# An antibody Fv against the repressor SdpR

The starting design is an antibody Fv that sits across a helical, acidic patch of the transcriptional repressor SdpR and reaches onto a neighbouring strand. All structures and effects described here come from a prediction model rather than experiment, and real binding may differ.

Target: MATLTKDYGKYALLMKALGDETRAKIFDMLSEGEKCACNILEEFNITQPTLSYHMKILCESGLVNSRRDGVWTKYSINKESLDTIKIFFDDINMRFGK

Starting design: VH: QVQLKESGPGLVAPSQSLSITCTVSGFFRRPIEANWVRQPPGKGLEWLGMIGRFDAAYYNSALKSRLSISKDNSKSQVFLKMNSLHTDDTARYYCARKLNSALAYWGQGTTLTVSS VL: DIQMTQSPASLSASVGETVTITCRASGNVLNLVAWYQQKQGKSPQLLVYYASRLADGVPSRFSGSGSGTQYSLKINSLQPEDFGSYYCQHFYNGIYTFGGGTKLEIK

A model of the two together, with the target as the first chain:
Amino acid sequence: MATLTKDYGKYALLMKALGDETRAKIFDMLSEGEKCACNILEEFNITQPTLSYHMKILCESGLVNSRRDGVWTKYSINKESLDTIKIFFDDINMRFGK
Amino acid sequence: QVQLKESGPGLVAPSQSLSITCTVSGFFRRPIEANWVRQPPGKGLEWLGMIGRFDAAYYNSALKSRLSISKDNSKSQVFLKMNSLHTDDTARYYCARKLNSALAYWGQGTTLTVSS
Amino acid sequence: DIQMTQSPASLSASVGETVTITCRASGNVLNLVAWYQQKQGKSPQLLVYYASRLADGVPSRFSGSGSGTQYSLKINSLQPEDFGSYYCQHFYNGIYTFGGGTKLEIK
Repeated sequence: MATLTKDYGKYALLMKALGDETRAKIFDMLSEGEKCACNILEEFNITQPTLSYHMKILCESGLVNSRRDGVWTKYSINKESLDTIKIFFDDINMRFGK
Repeated sequence: QVQLKESGPGLVAPSQSLSITCTVSGFFRRPIEANWVRQPPGKGLEWLGMIGRFDAAYYNSALKSRLSISKDNSKSQVFLKMNSLHTDDTARYYCARKLNSALAYWGQGTTLTVSS
Repeated sequence: DIQMTQSPASLSASVGETVTITCRASGNVLNLVAWYQQKQGKSPQLLVYYASRLADGVPSRFSGSGSGTQYSLKINSLQPEDFGSYYCQHFYNGIYTFGGGTKLEIK
């Protein structure tokens, strides 16, 4: 098992990426599996440049993976990055009040 | 296993309002979404509108002045309301759930007859 | 709004034949096209999405193709259960548009 290493810079980057209502909703939507940009655009009634802005932040943080599939980009959750946030909060919660 | 079931009044007079409920099962702890489609007797499919996971709603432009779609996530229900009914609104009304930009799950539909 | 012009409106064919149904979009729909089968008295069923991807459980004799404004559904070696109505559909930023339909009848 890997030892728990605290990287507060990484935690901050991941949390900043989710610190937007639209990006939090997009991330939640991706819990259903890989989604096409077309699916995401439809849910939010936003433009492609606006979506590209949000997805750039999510992808550069490491929370979201992207791949090209013909004319559309598809997005999925990076499980390792999600686990990083979860472990950070779980560790705090375990120590809280002790 | 996603299942959808429409329920509505069956028969309504012209100029009255329609309310149809779509009950969705097979979802758990997720916001629901649905599309509404109708089919007049002997005719093709006509998309009416949708409501998304995060309450974005879209309507057929020809009908939007008469349509309202809402939902209750806690009851897993989506509601279609249509005002100022005409006999031309006689049709089978379906709710459907989207997957991969296609309507993958359909209810059995409920028939509305608009007649005096 | 995008218009979907589906042809033919009706088609007669025999079991074992191969048929093609087409949809022309009034603008580029970026492969966001689905095909549905509807048997008499039943709800529509998804056959194809993203222009060419078969839905789960759909026989391989069905295939979708196309790009831009031109899309097709091909049914190889028709079976008795394939007779019924077929619809293409696209979406555009949350708005779904159906083609007019094609009634496929036994000859």

Numbering is sequential along each chain. Antibody residues carry VH or VL; unprefixed residues belong to the target.

E42 is surrounded by VH M50, VH Y58, VH K98, VL F91 and VL Y96. On one side, VH R53 pairs with E32 and E43, while VH F54 rests on K25 and F44. On the other, VL loops meet D69, W72 and K74. Each mutant is compared with the baseline, the best design so far.

## Around E42 and W72

The first mutant combines Y to V at VH position 58 with L to K at VL position 32. Predicted affinity falls sharply, and the complex cannot be placed reliably. Valine lacks the tyrosine's means of hydrogen bonding to the E42 backbone, and lysine puts a charge where leucine lay against C38 and W72. Either could be responsible.

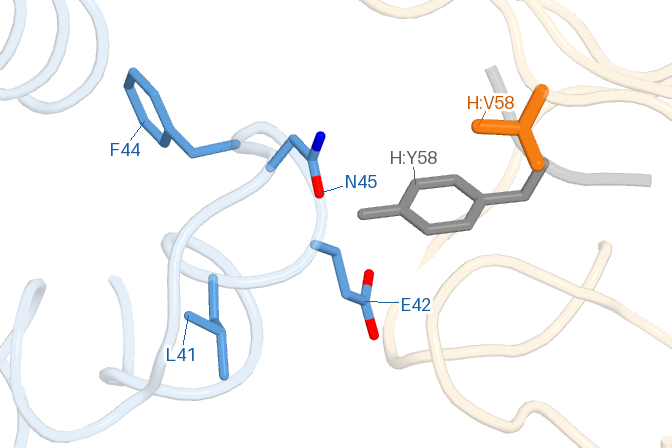
Y to V at VH position 58 near target L41, E42, F44 and N45, with the old side chain gray, the new one orange and target residues blue. Each close-up shows one of several predicted models, with close polar atoms joined by dashes; the discussion ignores those that don't recur across predictions.

Pairing L to G at VL position 30 with F to Y at VL position 91 is predicted to be very harmful, leaving no dependable pose. Glycine removes a side chain that covered W72, while tyrosine adds a hydroxyl in the crowded surroundings of E42. Their effects cannot be separated.

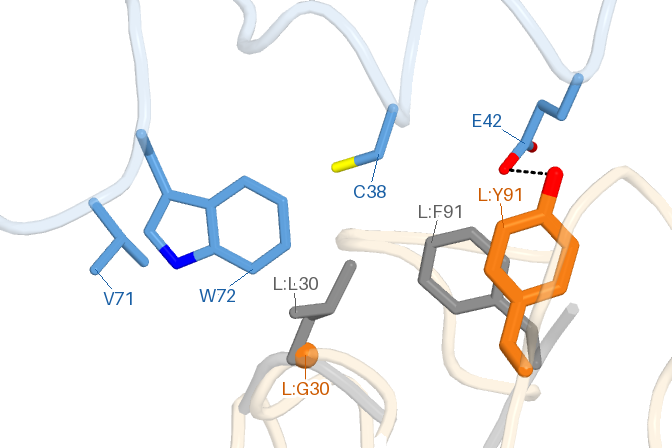
L to G at VL position 30 and F to Y at VL position 91, with target C38, E42, V71 and W72.

## VH CDR2 and the target's helices

With F to M at VH position 54, the mutant underperforms badly in silico. Its placement becomes uncertain, suggesting that a flexible chain cannot replace the flat ring against K25 and F44.

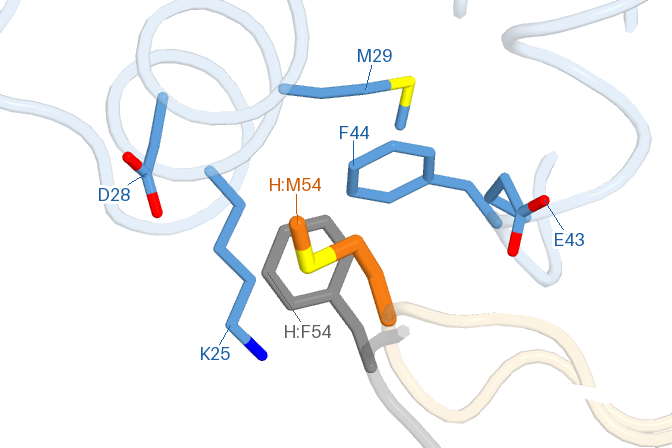
F to M at VH position 54, with target K25, D28, M29, E43 and F44.

R to S at VH position 53 lowers predicted affinity, and no clear pose emerges. Arginine lay along M29 and formed salt bridges with E32 and E43. Serine has neither the reach nor the charge, which probably matters in this background.

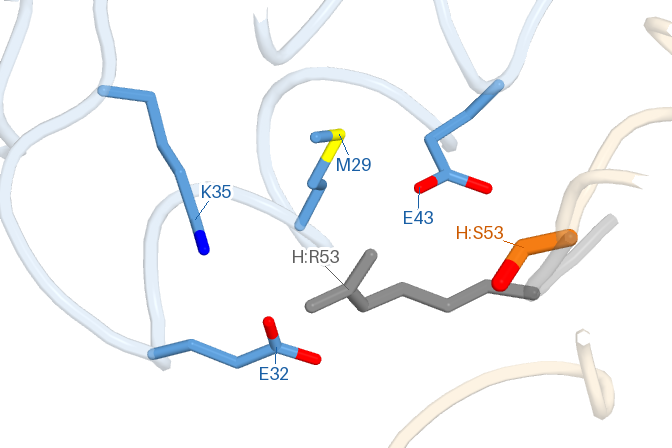
R to S at VH position 53, with target M29, E32, K35 and E43.

## The CDR3 loops and flanking contacts

A VL mutant carrying L to E at position 30, N to K at position 93 and G to W at position 94 underperforms in silico, without a settled binding mode. A charge replaces the hydrophobic contact with W72, and two larger residues occupy positions that had no steady target contact. No single cause stands out.

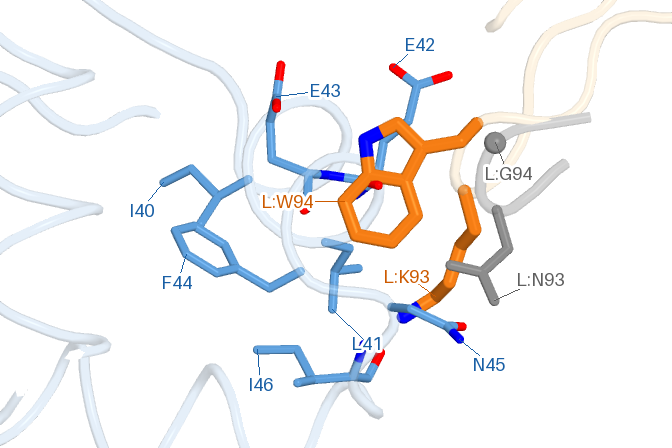
N to K at VL position 93 and G to W at VL position 94, overlaid on the baseline pose beside target residues I40 to I46.

Alone, G to D at VL position 94 makes predicted affinity fall steeply, and the pose is unresolved. Glycine had no lasting contact to lose. Aspartate may be repelled by nearby E42, or may disturb a loop shape that glycine permits.

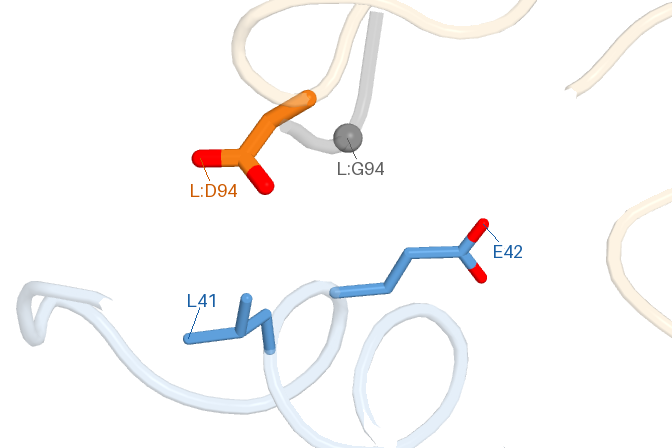
G to D at VL position 94, with target L41 and E42.

F to L at VH position 54 is predicted to be strongly harmful. Like methionine, leucine is hydrophobic yet yields no reliable complex, so the surface at K25 and F44 seems to need the ring's size or shape.

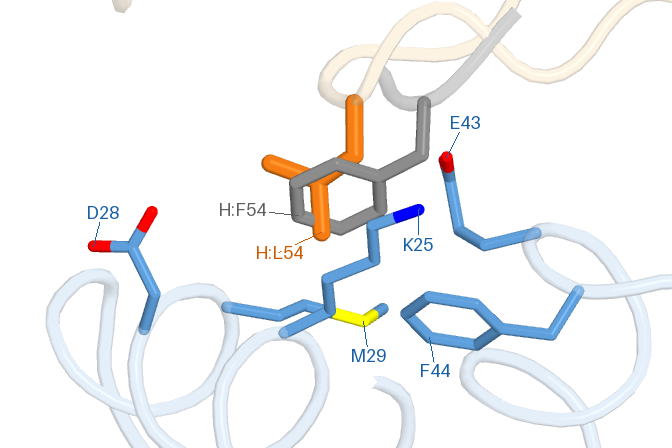
F to L at VH position 54, with target K25, D28, M29, E43 and F44.

Together, S to R at VH position 101 and F to W at VL position 91 underperform by a wide margin in silico. Serine hydrogen bonded to N39 and phenylalanine lay against E42. Both replacements are bulkier, so crowding is plausible, though the model offers no trustworthy arrangement to inspect.

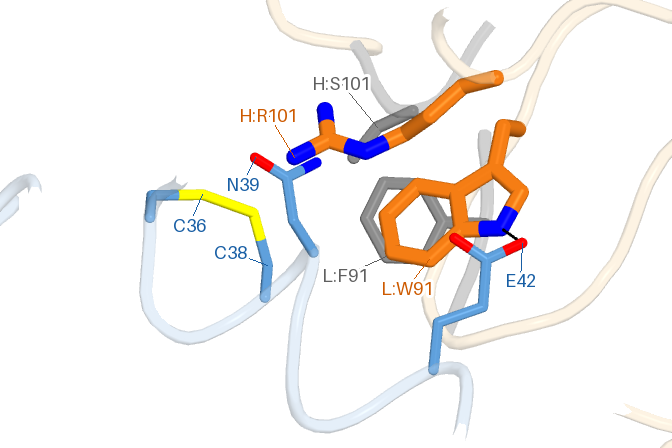
S to R at VH position 101 and F to W at VL position 91, with target C36, C38, N39 and E42.

N to Y at VL position 93 is predicted to be harmless, with no clear benefit. Where asparagine made no steady contact, tyrosine touches L41 and hydrogen bonds to Q48; VH R30 also gains a bond to S31. Extra contacts need not improve a design.

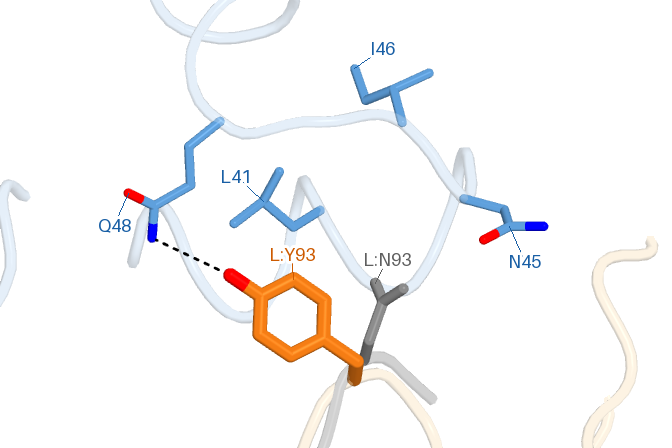
N to Y at VL position 93, with target L41, N45, I46 and Q48.

## From M29 to N39

Another mutant joins R to M at VH position 30, R to S at VH position 53 and N to Y at VL position 93. Predicted affinity holds about level. Serine gives up the salt bridges but keeps the backbone bond to E43. Methionine extends the contact with E32 to D28 and M29, and tyrosine meets L41 and Q48. VH S101 gains a bond to E42 as VH Y58 loses its own. Since the serine alone is unfavourable, its partners apparently compensate, but the baseline stays.

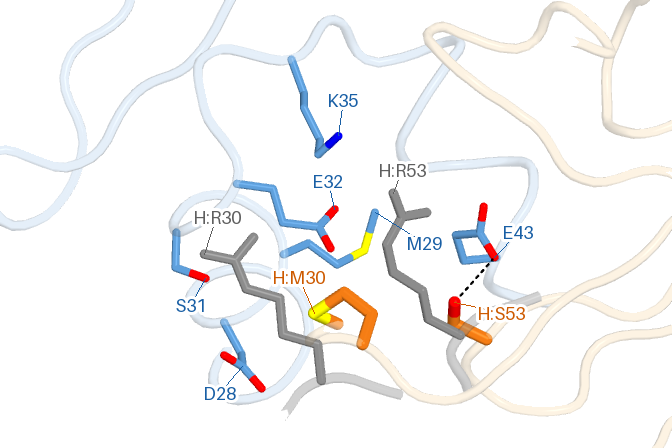
R to M at VH position 30 and R to S at VH position 53, with target D28, M29, S31, E32, K35 and E43.

Predicted affinity falls with G to E at VL position 94, though less than with aspartate. The docking is again uncertain, consistent with a second acid suiting neither this loop nor its neighbour E42.

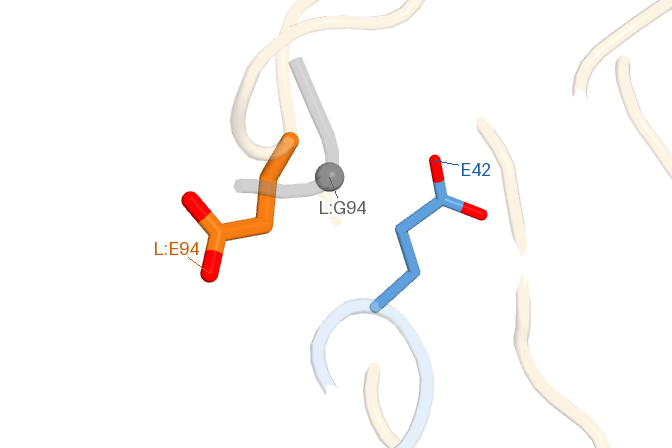
G to E at VL position 94, with target E42.

Combining F to V at VH position 54, N to G at VH position 100 and Y to P at VL position 50 is predicted to be severely harmful. No convincing pose remains. The rings against F44 and K74 are both gone, along with a faint contact to N39, and glycine and proline may reshape their loops. The blame cannot be apportioned.

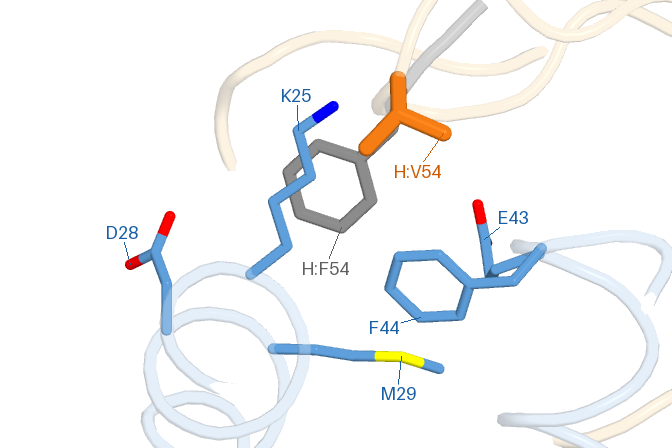
F to V at VH position 54, overlaid on the baseline pose with target K25, D28, M29, E43 and F44.

With N to D at VH position 100, predicted affinity rises, and this mutant becomes the baseline. Asparagine only grazed N39, whereas aspartate makes a backbone hydrogen bond to it. Because the side chains are similar in size, the charge may help settle the loop in a better position.

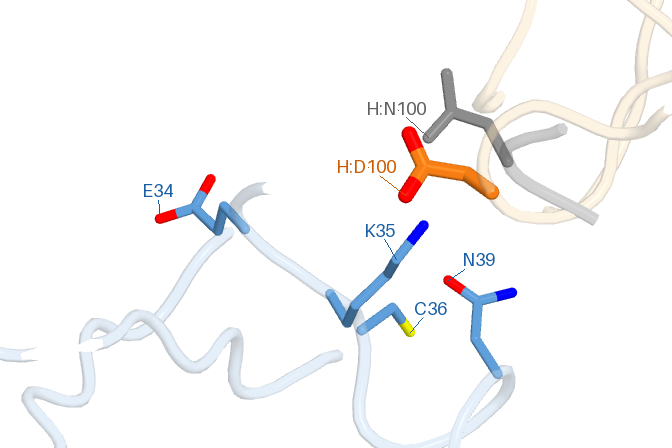
N to D at VH position 100, with target E34, K35, C36 and N39.

## The E42 to F44 stretch and the target's strand

A to V at VH position 56 with Y to H at VH position 58 outperforms in silico, and both are carried forward. Alanine hardly reached the target; valine nestles against E43 and F44. Histidine packs less on E42 than tyrosine but preserves the hydrogen bond to its backbone. VH F54, VL F91 and VL Y92 gain contacts with E43, C38 and W72 respectively, suggesting a closer overall fit from the pair.

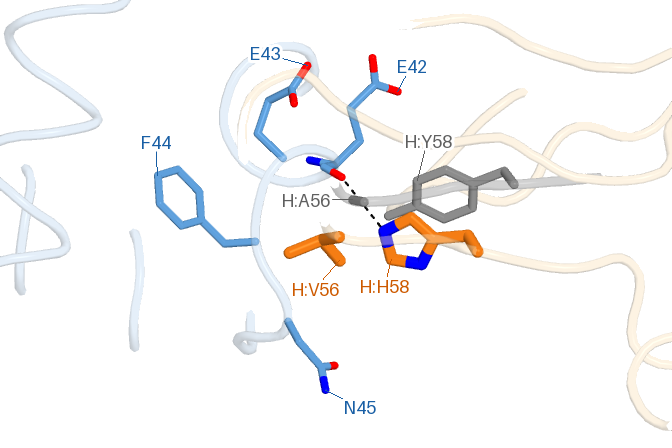
A to V at VH position 56 and Y to H at VH position 58, with target E42, E43, F44 and N45.

The combination of S to T at VH position 101, L to R at VL position 30 and N to Q at VL position 93 is predicted to be helpful, and all three enter the baseline. Arginine retains leucine's contacts with W72, and adds packing and a hydrogen bond at V71, through that residue's backbone. Glutamine keeps a contact with L41 that asparagine had acquired and reaches the I46 backbone. Threonine loses the baseline's bonds to N39 and E42. Elsewhere, VH R30 trades its salt bridge with E32 for bonds to S31. Only the net gain can be judged.

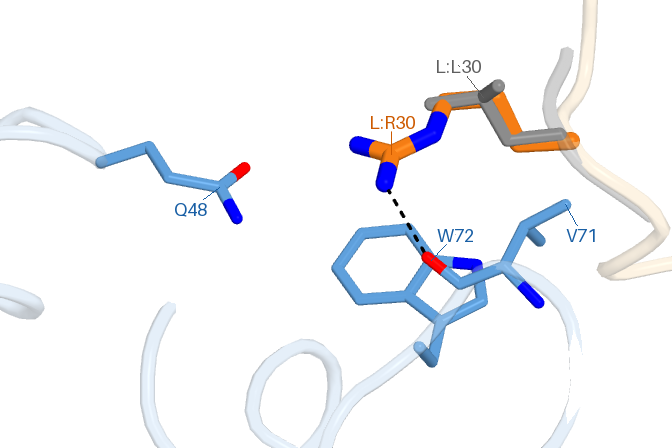
L to R at VL position 30, with target Q48, V71 and W72.

Introducing R to S at VL position 30 and G to M at VL position 94 makes predicted affinity fall. Serine still touches V71 and W72 but loses the bond to V71's backbone. Methionine packs on L41 and E42, where glycine barely reached, yet VL Y50, VL F91 and VL Y92 each lose a contact. Either mutation might unsettle the VL loops.

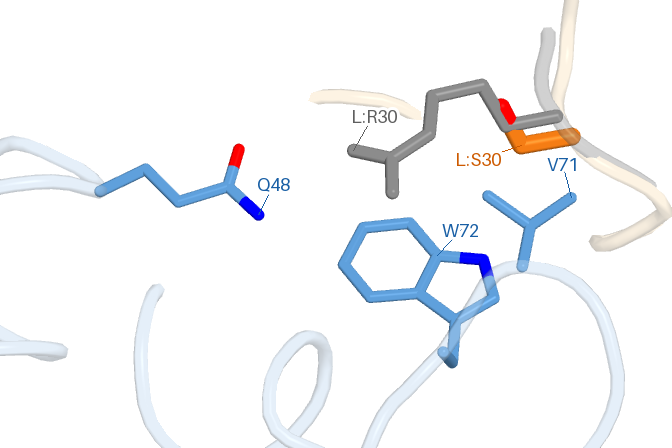
R to S at VL position 30, with target Q48, V71 and W72.

The mutant with R to D at VH position 53, V to A at VH position 56 and F to W at VL position 91 greatly underperforms in silico, and its orientation is unresolved. Aspartate would face the acidic E32 and E43, alanine withdraws packing from E43, and tryptophan may crowd C38 and E42. All could contribute.

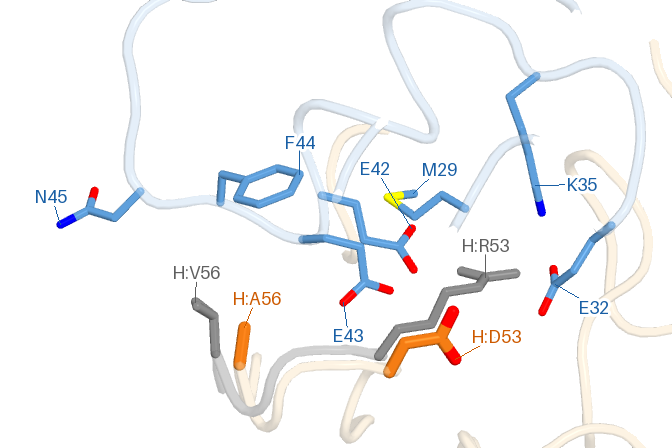
R to D at VH position 53 and V to A at VH position 56, with target M29, E32, K35 and E42 to N45.

Reverting Q to N at VL position 93 leaves predicted affinity essentially unchanged, and glutamine stays. Asparagine keeps the L41 contact but loses the bond to I46. That bond therefore seems dispensable, and the earlier gain more likely involves VL R30, VH T101 or both.

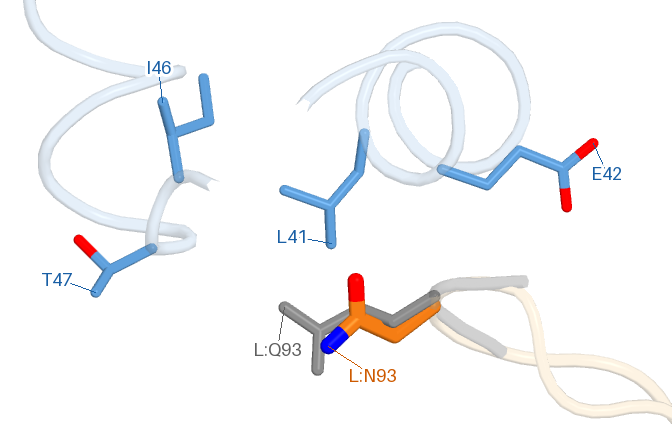
Q to N at VL position 93, with target L41, E42, I46 and T47.

## What SdpR asks of a binder

The best design carries VH V56, VH H58, VH D100, VH T101, VL R30 and VL Q93. It far outperforms the start in silico, with a confidently modelled interface.

Best design: VH: QVQLKESGPGLVAPSQSLSITCTVSGFFRRPIEANWVRQPPGKGLEWLGMIGRFDVAHYNSALKSRLSISKDNSKSQVFLKMNSLHTDDTARYYCARKLDTALAYWGQGTTLTVSS VL: DIQMTQSPASLSASVGETVTITCRASGNVRNLVAWYQQKQGKSPQLLVYYASRLADGVPSRFSGSGSGTQYSLKINSLQPEDFGSYYCQHFYQGIYTFGGGTKLEIK

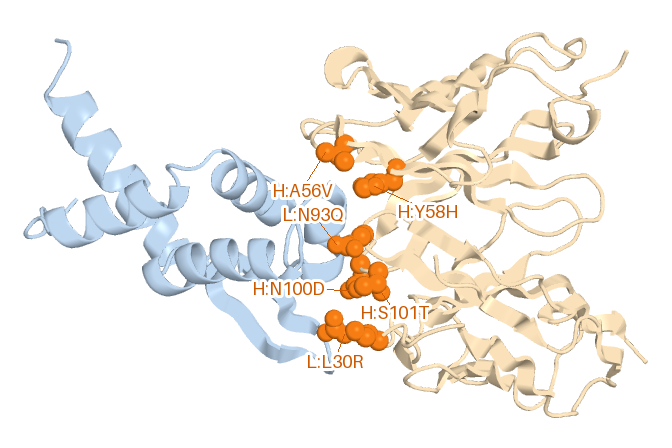
The whole complex, with the target pale blue, the antibody pale orange and side chains that differ from the start as orange spheres.

The predictions favor surrounding E42 with complementary groups: a positive charge at VH K98, hydrogen bond donors at VL Y96 and VH H58, and packing from VH M50 and VL F91. Beside this core, they favor phenylalanine at VH 54 against K25, M29 and F44, and arginine at VH 53 for E32 and E43, although other mutations can offset that arginine's loss.

Aspartate suits VH 100, where in the best design it bonds to N39 and forms a salt bridge with K74. W72 is covered by VL R30, VL L32, VL Y50 and VL Y92. Valine at VH 56 and arginine at VL 30 belong to improved combinations, though neither is tested alone. VL 93 accepts asparagine, glutamine or tyrosine.

The predictions argue against non-aromatic replacements at VH 54 and against replacing glycine at VL 94, especially with an acid. An acid at VH 53 or a larger ring at VL 91 also warrants caution, although these appear only alongside other mutations.